How does a small helical protein hold on to a surface where greasy side chains sit among lysines, arginines and stretches of bare backbone? It has to cover the nonpolar parts while finding partners for the polar groups it takes out of water. That is the problem posed by this site on a RES family NAD+ phosphorylase from Rhizobium.

The target sequence is: MYLWRISKFADLSGKGGALRSGRWHKRGTLVVYASDHPSTALLEVLVHVDFEEFPASYTLLKIACPDEIPVHTIGRGDTDLDLDDLQSTQILGDSLLKEGNVCLMSVPSIVMPEANNILINPQHQAAGQIQIEAVMSYPLDHRFRR

The starting design, a 65-residue minibinder, is: GLTMFEYKSKMVDILLEARKKNPDEDLEELFESNKDELKGIFGSDDAEEKYELIKRDILFDFRYQ

Predicted complex (target, then binder):
Amino acid sequence: MYLWRISKFADLSGKGGALRSGRWHKRGTLVVYASDHPSTALLEVLVHVDFEEFPASYTLLKIACPDEIPVHTIGRGDTDLDLDDLQSTQILGDSLLKEGNVCLMSVPSIVMPEANNILINPQHQAAGQIQIEAVMSYPLDHRFRR
Amino acid sequence: GLTMFEYKSKMVDILLEARKKNPDEDLEELFESNKDELKGIFGSDDAEEKYELIKRDILFDFRYQ
């Protein structure tokens, strides 16, 4: 399967997660955030960037992931998890990553409820089978800047 | 000389070491507290310009949902 990330930092080390927290991890945890579709990856970036900070172009990483790697799924209806509570999502996601038994974690996208984001645990042994297949640069459509 | 990715990678590694000593600083504070060391990797007249460009890219690239 293919996973998609918008980033000029074209590696899968997860070092950014050690430097900055996210919805599903606490600062200090190695992790790569990706999406199950390139459109979802773009939406995730666009909702966090001020119009003045929008780049003229963006870099899209196409990440090849073997289908046999199990995906741990966090579903909207399966837990006491409050998806609108950042602390709840951070605690759950961070604990799963630190436990080390999960290579791929599928989580609901808040910005596109029918889509999923996929977190890659770079410390899991199966992560070595995941590779960046392509690094592509595209212009951001000017209509996003109006 | 180094590529832009290689400069980014060196800056990230310096910031990771700085994180060990400063676990509570946000990433922007880490950049500011370690600016002299981070700029030192460039060794050129445009070190300030390269620092600011790469800092902007890192802050953009490490935005998490």

All the structures here are computed, as is every verdict on whether a mutation helps, hurts or preserves binding; nothing is measured. Each step is compared with the working design, the best one so far.

At the outset, the binder's first helix lies along the target's Phe9, Lys15 and Leu19, and the following loop passes the target's Arg27. The binder's third helix and tail reach target residues 5 to 9, the stretch around Arg20, and a nonpolar patch that includes Val45 and Val49.

Is binding to the target worse or better with D26T? Worse, in the prediction. Binder Asp26 sits in a loop and only grazes the target's Arg27, as does the threonine. Farther off, binder Phe62 loses a backbone hydrogen bond to target Arg20, but the contacts offer no clear explanation.

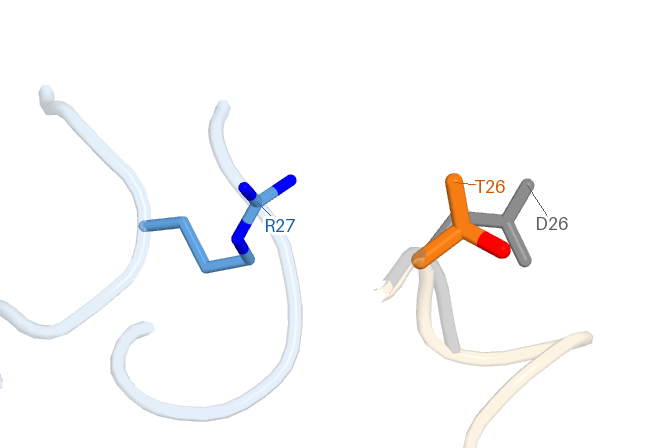
D26T beside target Arg27, with the old side chain in gray, the new one in orange and the target in blue. Only one of the repeated predictions is pictured each time, with dashes for its possible hydrogen bonds; the discussion ignores those that don't recur across predictions.

Does D61P strengthen or weaken the complex? It is predicted to weaken it greatly. Asp61, in the binder's third helix, nestles against target Ser7, Lys8 and Phe9 and hydrogen bonds to the backbone of the last two. Proline touches only target Arg20, and the whole binder shifts. It cannot make those side-chain bonds, and probably strains the helix too.

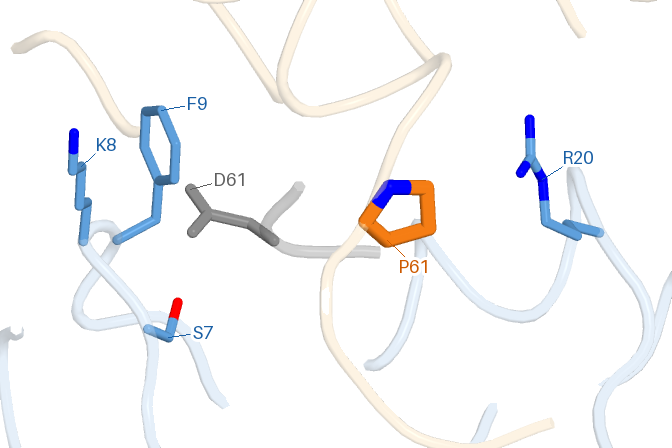
D61P with target Ser7, Lys8, Phe9 and Arg20.

Does the D57E variant outperform the working design? No, their predicted binding is alike. Either acid at this third-helix position forms a salt bridge with the target's Lys8, whose flexible side chain can presumably accommodate the extra length.

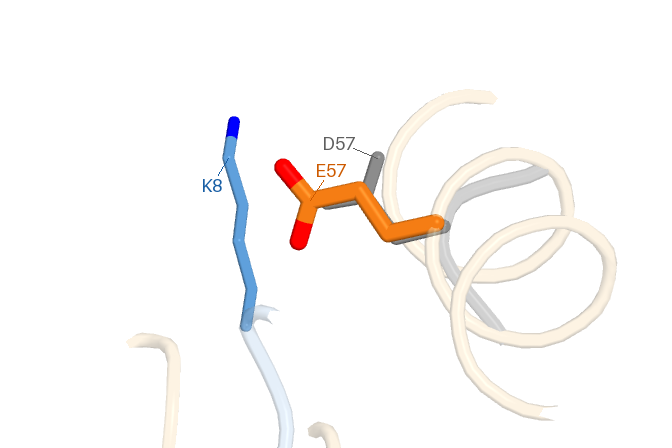
D57E with target Lys8.

Is binding worse or better with L15I/D61Y/Y64W? Far worse, by computation. The binder's Ile15 keeps leucine's contact with target Leu19. Tyr61 still lies against target residues 7 to 9, but without aspartate's hydrogen bonds. In the tail, Trp64 leaves the pocket that tyrosine filled, between target Gly17, Arg20, His25 and Tyr33, for Val45 and His48. Either of the last two mutations could be costly, and this step cannot separate them.

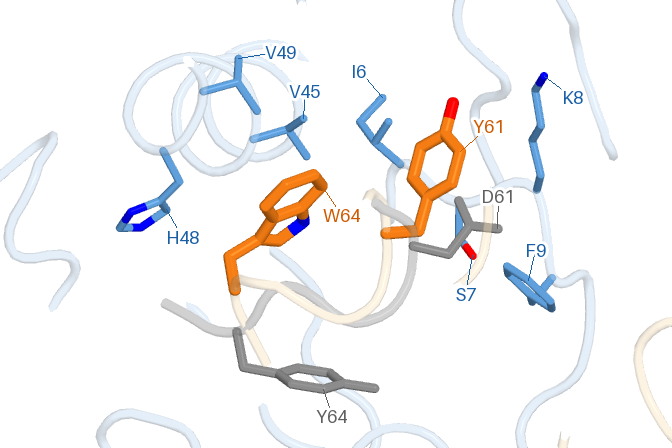
Y64W and D61Y with target residues 6 to 9, Val45, His48 and Val49.

Does F5W/D26E/L27F strengthen or weaken the complex? The model says it weakens it. Phe5, in the binder's first helix, rests on target Phe9, Ala10 and Asp11, whereas the larger tryptophan only skims that loop. Glu26 stays peripheral, and Phe27 reaches target Arg20 as well as Leu19. The binder also loses backbone hydrogen bonds to Arg20, though no single mutation can be blamed.

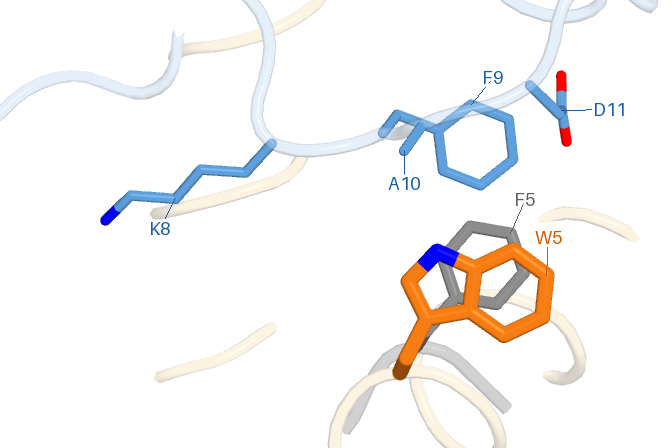
F5W with target Lys8, Phe9, Ala10 and Asp11.

Does the K8Y variant outperform the working design? No, they are expected to bind about equally. In the binder's first helix, both lysine and tyrosine lean on the target's Phe9, suggesting that a carbon chain serves here about as well as a ring.

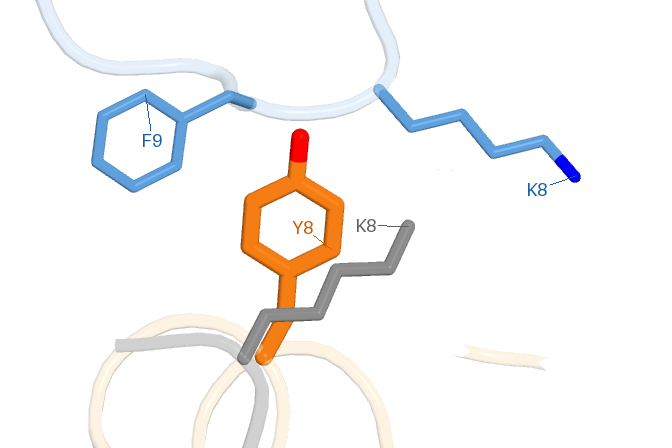
K8Y with target Lys8 and Phe9.

Is predicted binding worse or better with Y64L? Worse. The binder's tyrosine fills its pocket and hydrogen bonds to the backbone of target Gly17, while leucine touches only Gly22. Shorter and without a hydroxyl, it seems unable to supply either the broad surface or the polar tip.

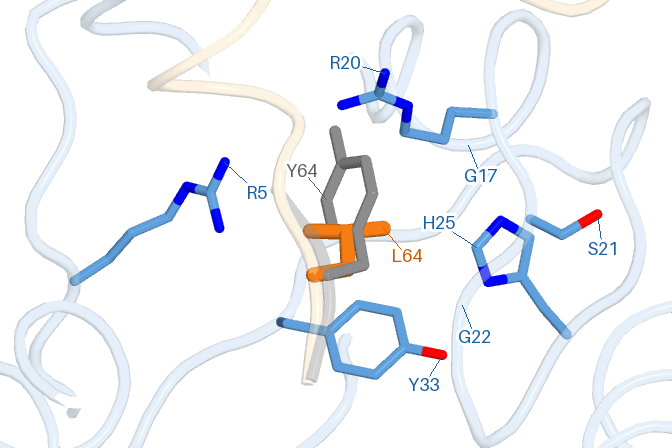
Y64L with target Gly17, Arg20, Ser21, Gly22, His25 and Tyr33.

Does V12H/D26L/D61G strengthen or weaken the complex? It weakens it severely in the prediction. No reliable placement of the binder emerges, so the new contacts are unknown. The mutations remove a first-helix valine that touched target Phe9 and Lys15, the peripheral loop aspartate, and Asp61 with its hydrogen bonds. The last is a plausible suspect, but is not isolated here.

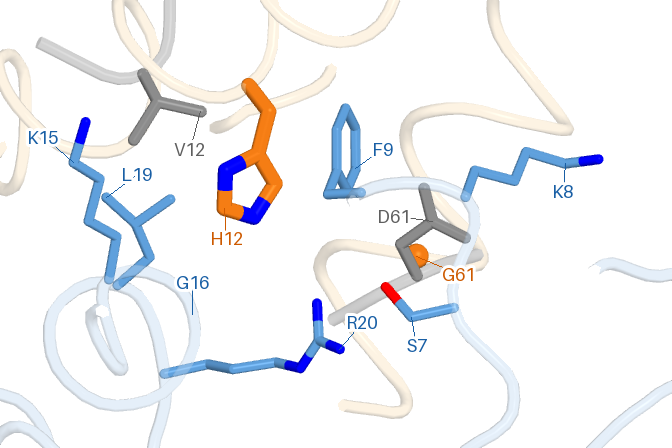
D61G and V12H with target residues including Ser7, Lys8, Phe9, Lys15 and Leu19.

Does the E25Q variant outperform the working design? No, the model rates them alike. Glutamine at this binder loop position gains a backbone hydrogen bond to target Arg27, while neighboring Asp24 loses its own. That looks like an even trade.

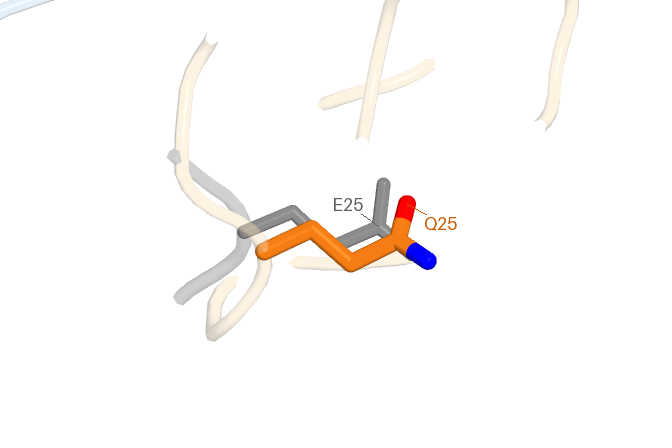
E25Q, with no target residue close enough to be drawn.

Is binding worse or better with L27F alone? It is predicted to be worse. Both side chains, in the binder's second helix, touch target Leu19. With phenylalanine, however, binder Leu59 loses its backbone bond to target Arg20, as it did in the earlier variant containing L27F. The extra bulk may unsettle the fit nearby.

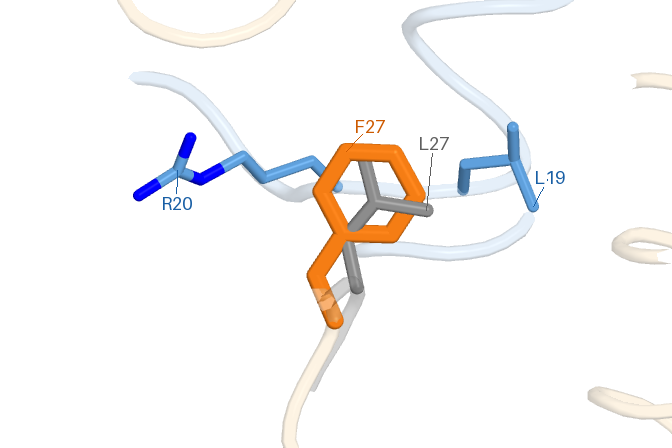
L27F with target Leu19 and Arg20.

Does D57Y strengthen or weaken the complex? It weakens the modelled complex. The binder trades its salt bridge with target Lys8 for a ring lying against Lys8 and Phe9, while its own Phe5 and Val12 lose touch with Phe9. In this background, the new contact apparently fails to repay the losses.

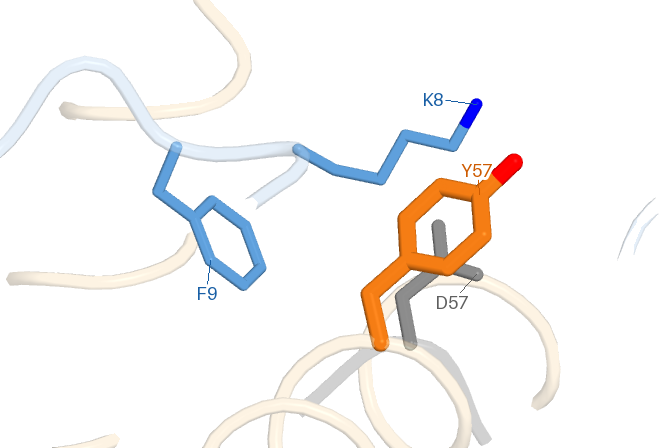
D57Y with target Lys8 and Phe9.

Does the R19Y/D57E/I58M variant outperform the working design? Yes, it is predicted to bind better, and it becomes the working design. Arg19, in the binder's first helix, held a positive charge close to target Arg27. Tyrosine removes that likely repulsion, rests against Arg27 and Gly28, and hydrogen bonds to the Arg27 backbone.

In the third helix, Met58 reaches target Phe9, where isoleucine made no steady contact, and Glu57 lies along Lys8 and Phe9 without a salt bridge. D57E alone was neutral, which points toward the other mutations, but their shares are unknown.

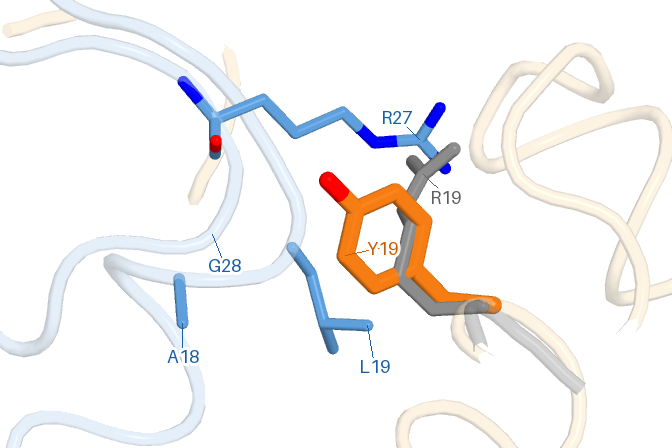
R19Y with target Ala18, Leu19, Arg27 and Gly28.

Is binding worse or better with R63S? Neither, as far as the prediction can tell. In the new working design, Arg63 of the third helix sits near the like-charged Arg20 of the target. Serine hydrogen bonds to that arginine instead, but binder Tyr19 loses its bond to target Arg27, perhaps cancelling the benefit.

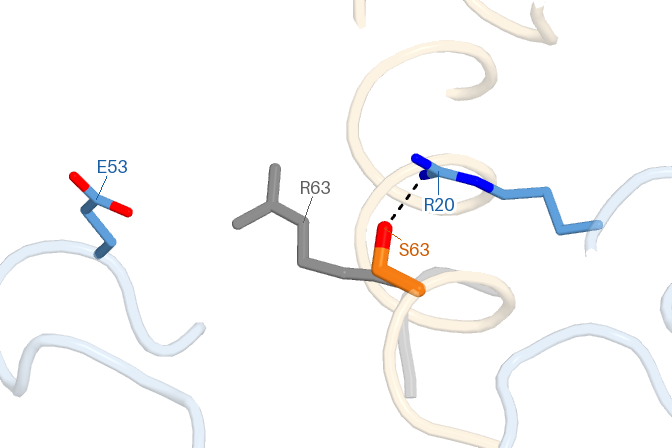
R63S with target Arg20 and Glu53.

Does F60W strengthen or weaken the complex? It does neither in the model. Both rings at this third-helix position cover the target's Val45, Val49, Phe54 and Pro55. The nonpolar patch seems roomy enough for tryptophan without rewarding its size.

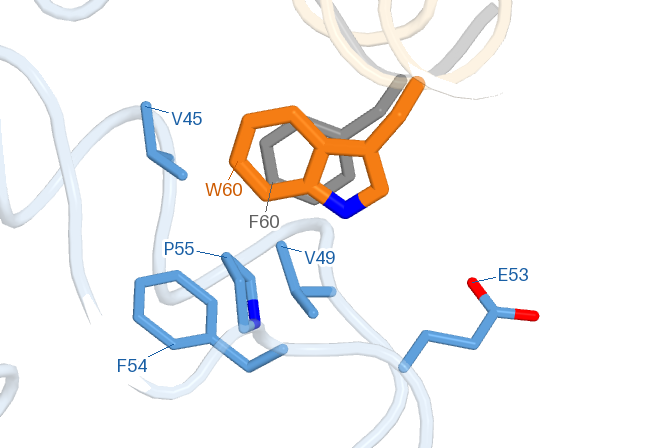
F60W with target Val45, Val49, Glu53, Phe54 and Pro55.

Does the E57A variant outperform the working design? No, their computed binding is similar. Alanine keeps the binder's contact with target Phe9 and gives up the one with Lys8. An acid at position 57 appears dispensable in this background.

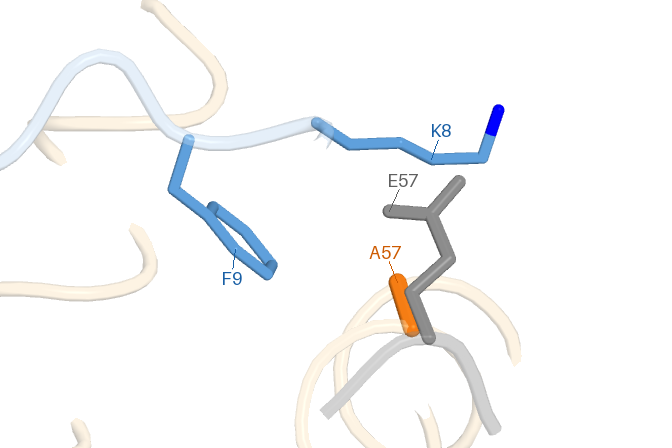
E57A with target Lys8 and Phe9.

Is binding worse or better with K8Y/V12T/E57Y? Neither; it is predicted to be about unchanged. The binder's Tyr8 touches target Phe9 and hydrogen bonds to Asp11, Thr12 keeps valine's contact with Lys15, and Tyr57 lies against Lys8 and Phe9. Tyrosine at 57 was costly earlier, so its effect may depend on its neighbors, or be offset here.

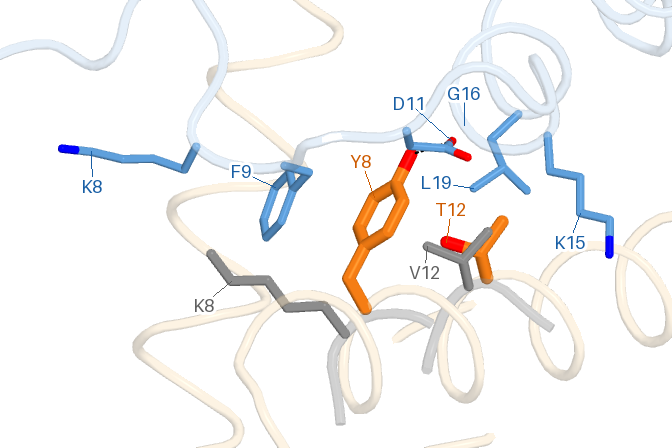
K8Y and V12T with target residues including Phe9, Asp11 and Lys15.

Does E57L/F62R/R63Y strengthen or weaken the complex? The prediction is that it weakens it. Within the binder's third helix, Leu57 keeps glutamate's contacts and Tyr63 finds no steady partner. Phe62 had lain against target Phe9, Gly16 and Leu19, and arginine gives that up while bringing a positive charge near target Arg20. This is the likeliest cause, though it is not tested alone.

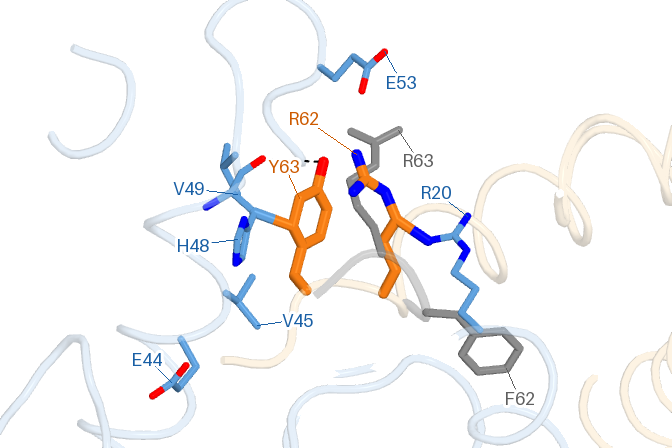
R63Y and F62R with target residues including Arg20, His48 and Glu53, the old binder laid onto the new pose.

Does the K8R variant outperform the working design? Yes, its predicted binding is better, and the mutation is carried forward. The binder's arginine lies against target Lys8 and Phe9, without the hydrogen bond that lysine made to the target backbone. Elsewhere, binder Phe5 gains contact with target Ala10, Phe62 with Arg20, and Gln65 bonds to the Gly16 backbone. The gain may come from this wider settling, since the local contacts do not explain it.

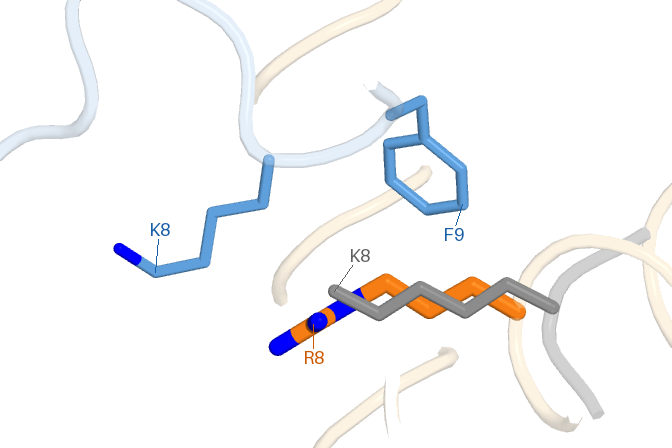
K8R with target Lys8 and Phe9.

Is binding worse or better with V12A/Y19H/D61T? Much worse, according to the model. The binder's Ala12 is too short to keep valine's hold on target Phe9 and Lys15. His19 hydrogen bonds to target Arg27 but no longer covers Gly28. Thr61 stays beside target Ser7 and Phe9, without aspartate's hydrogen bonds to Ser7 and the Lys8 backbone. Any of these losses may contribute.

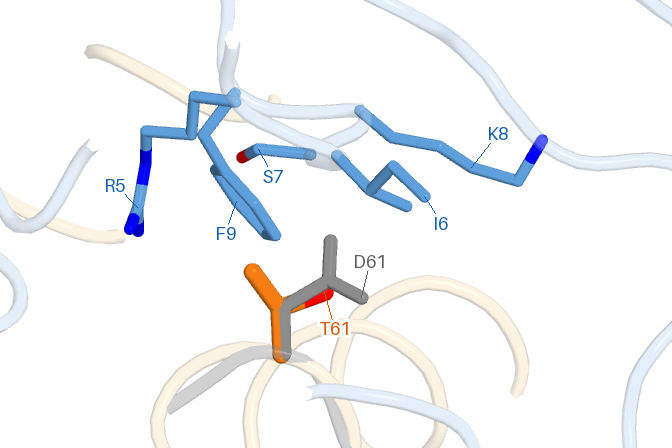
D61T with target Arg5, Ile6, Ser7, Lys8 and Phe9.

The best design overall carries K8R/R19Y/D57E/I58M and is predicted to bind far better than the start. Its sequence is: GLTMFEYRSKMVDILLEAYKKNPDEDLEELFESNKDELKGIFGSDDAEEKYELIKREMLFDFRYQ

The model places it with confidence. Its tail sits differently from the start: Tyr64 now lies against target His48 and Val49, and Gln65 occupies the pocket by His25 and Tyr33.

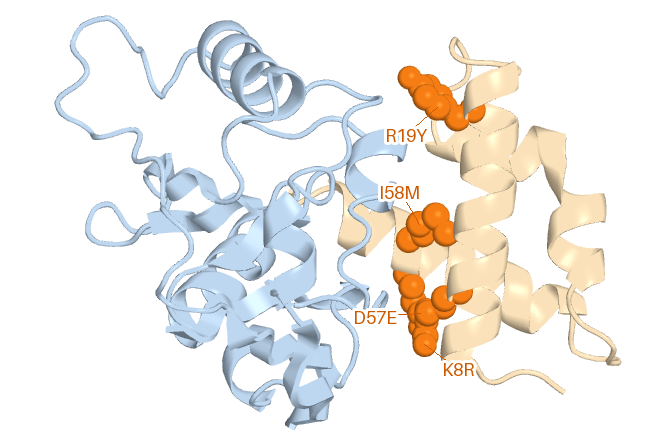
The final complex, with the target in pale blue, the binder in pale orange and the side chains that differ from the start as orange spheres.

What does this target want from a binder? The predictions most consistently favor aspartate at binder position 61, a short acid that hydrogen bonds into the target's loop at Ser7 and Lys8. Every variant lacking it fares far worse, although only proline is tested alone. They also favor covering target Phe9, as the binder's Arg8, Val12, Met58 and Phe62 do, and placing an aromatic ring at 60 on the patch around target Val45 and Val49. At 64, tyrosine is preferred to leucine, and at 19 the best design offers the target's Arg27 a neutral tyrosine in place of another arginine.

Binder positions 25 and 63 tolerate the neutral polar replacements tried, and 57 is forgiving in some backgrounds. The predictions argue against proline at 61, phenylalanine at 27 and threonine at 26, and, more tentatively, against swapping the ring at 62 for a positive charge beside the target's Arg20.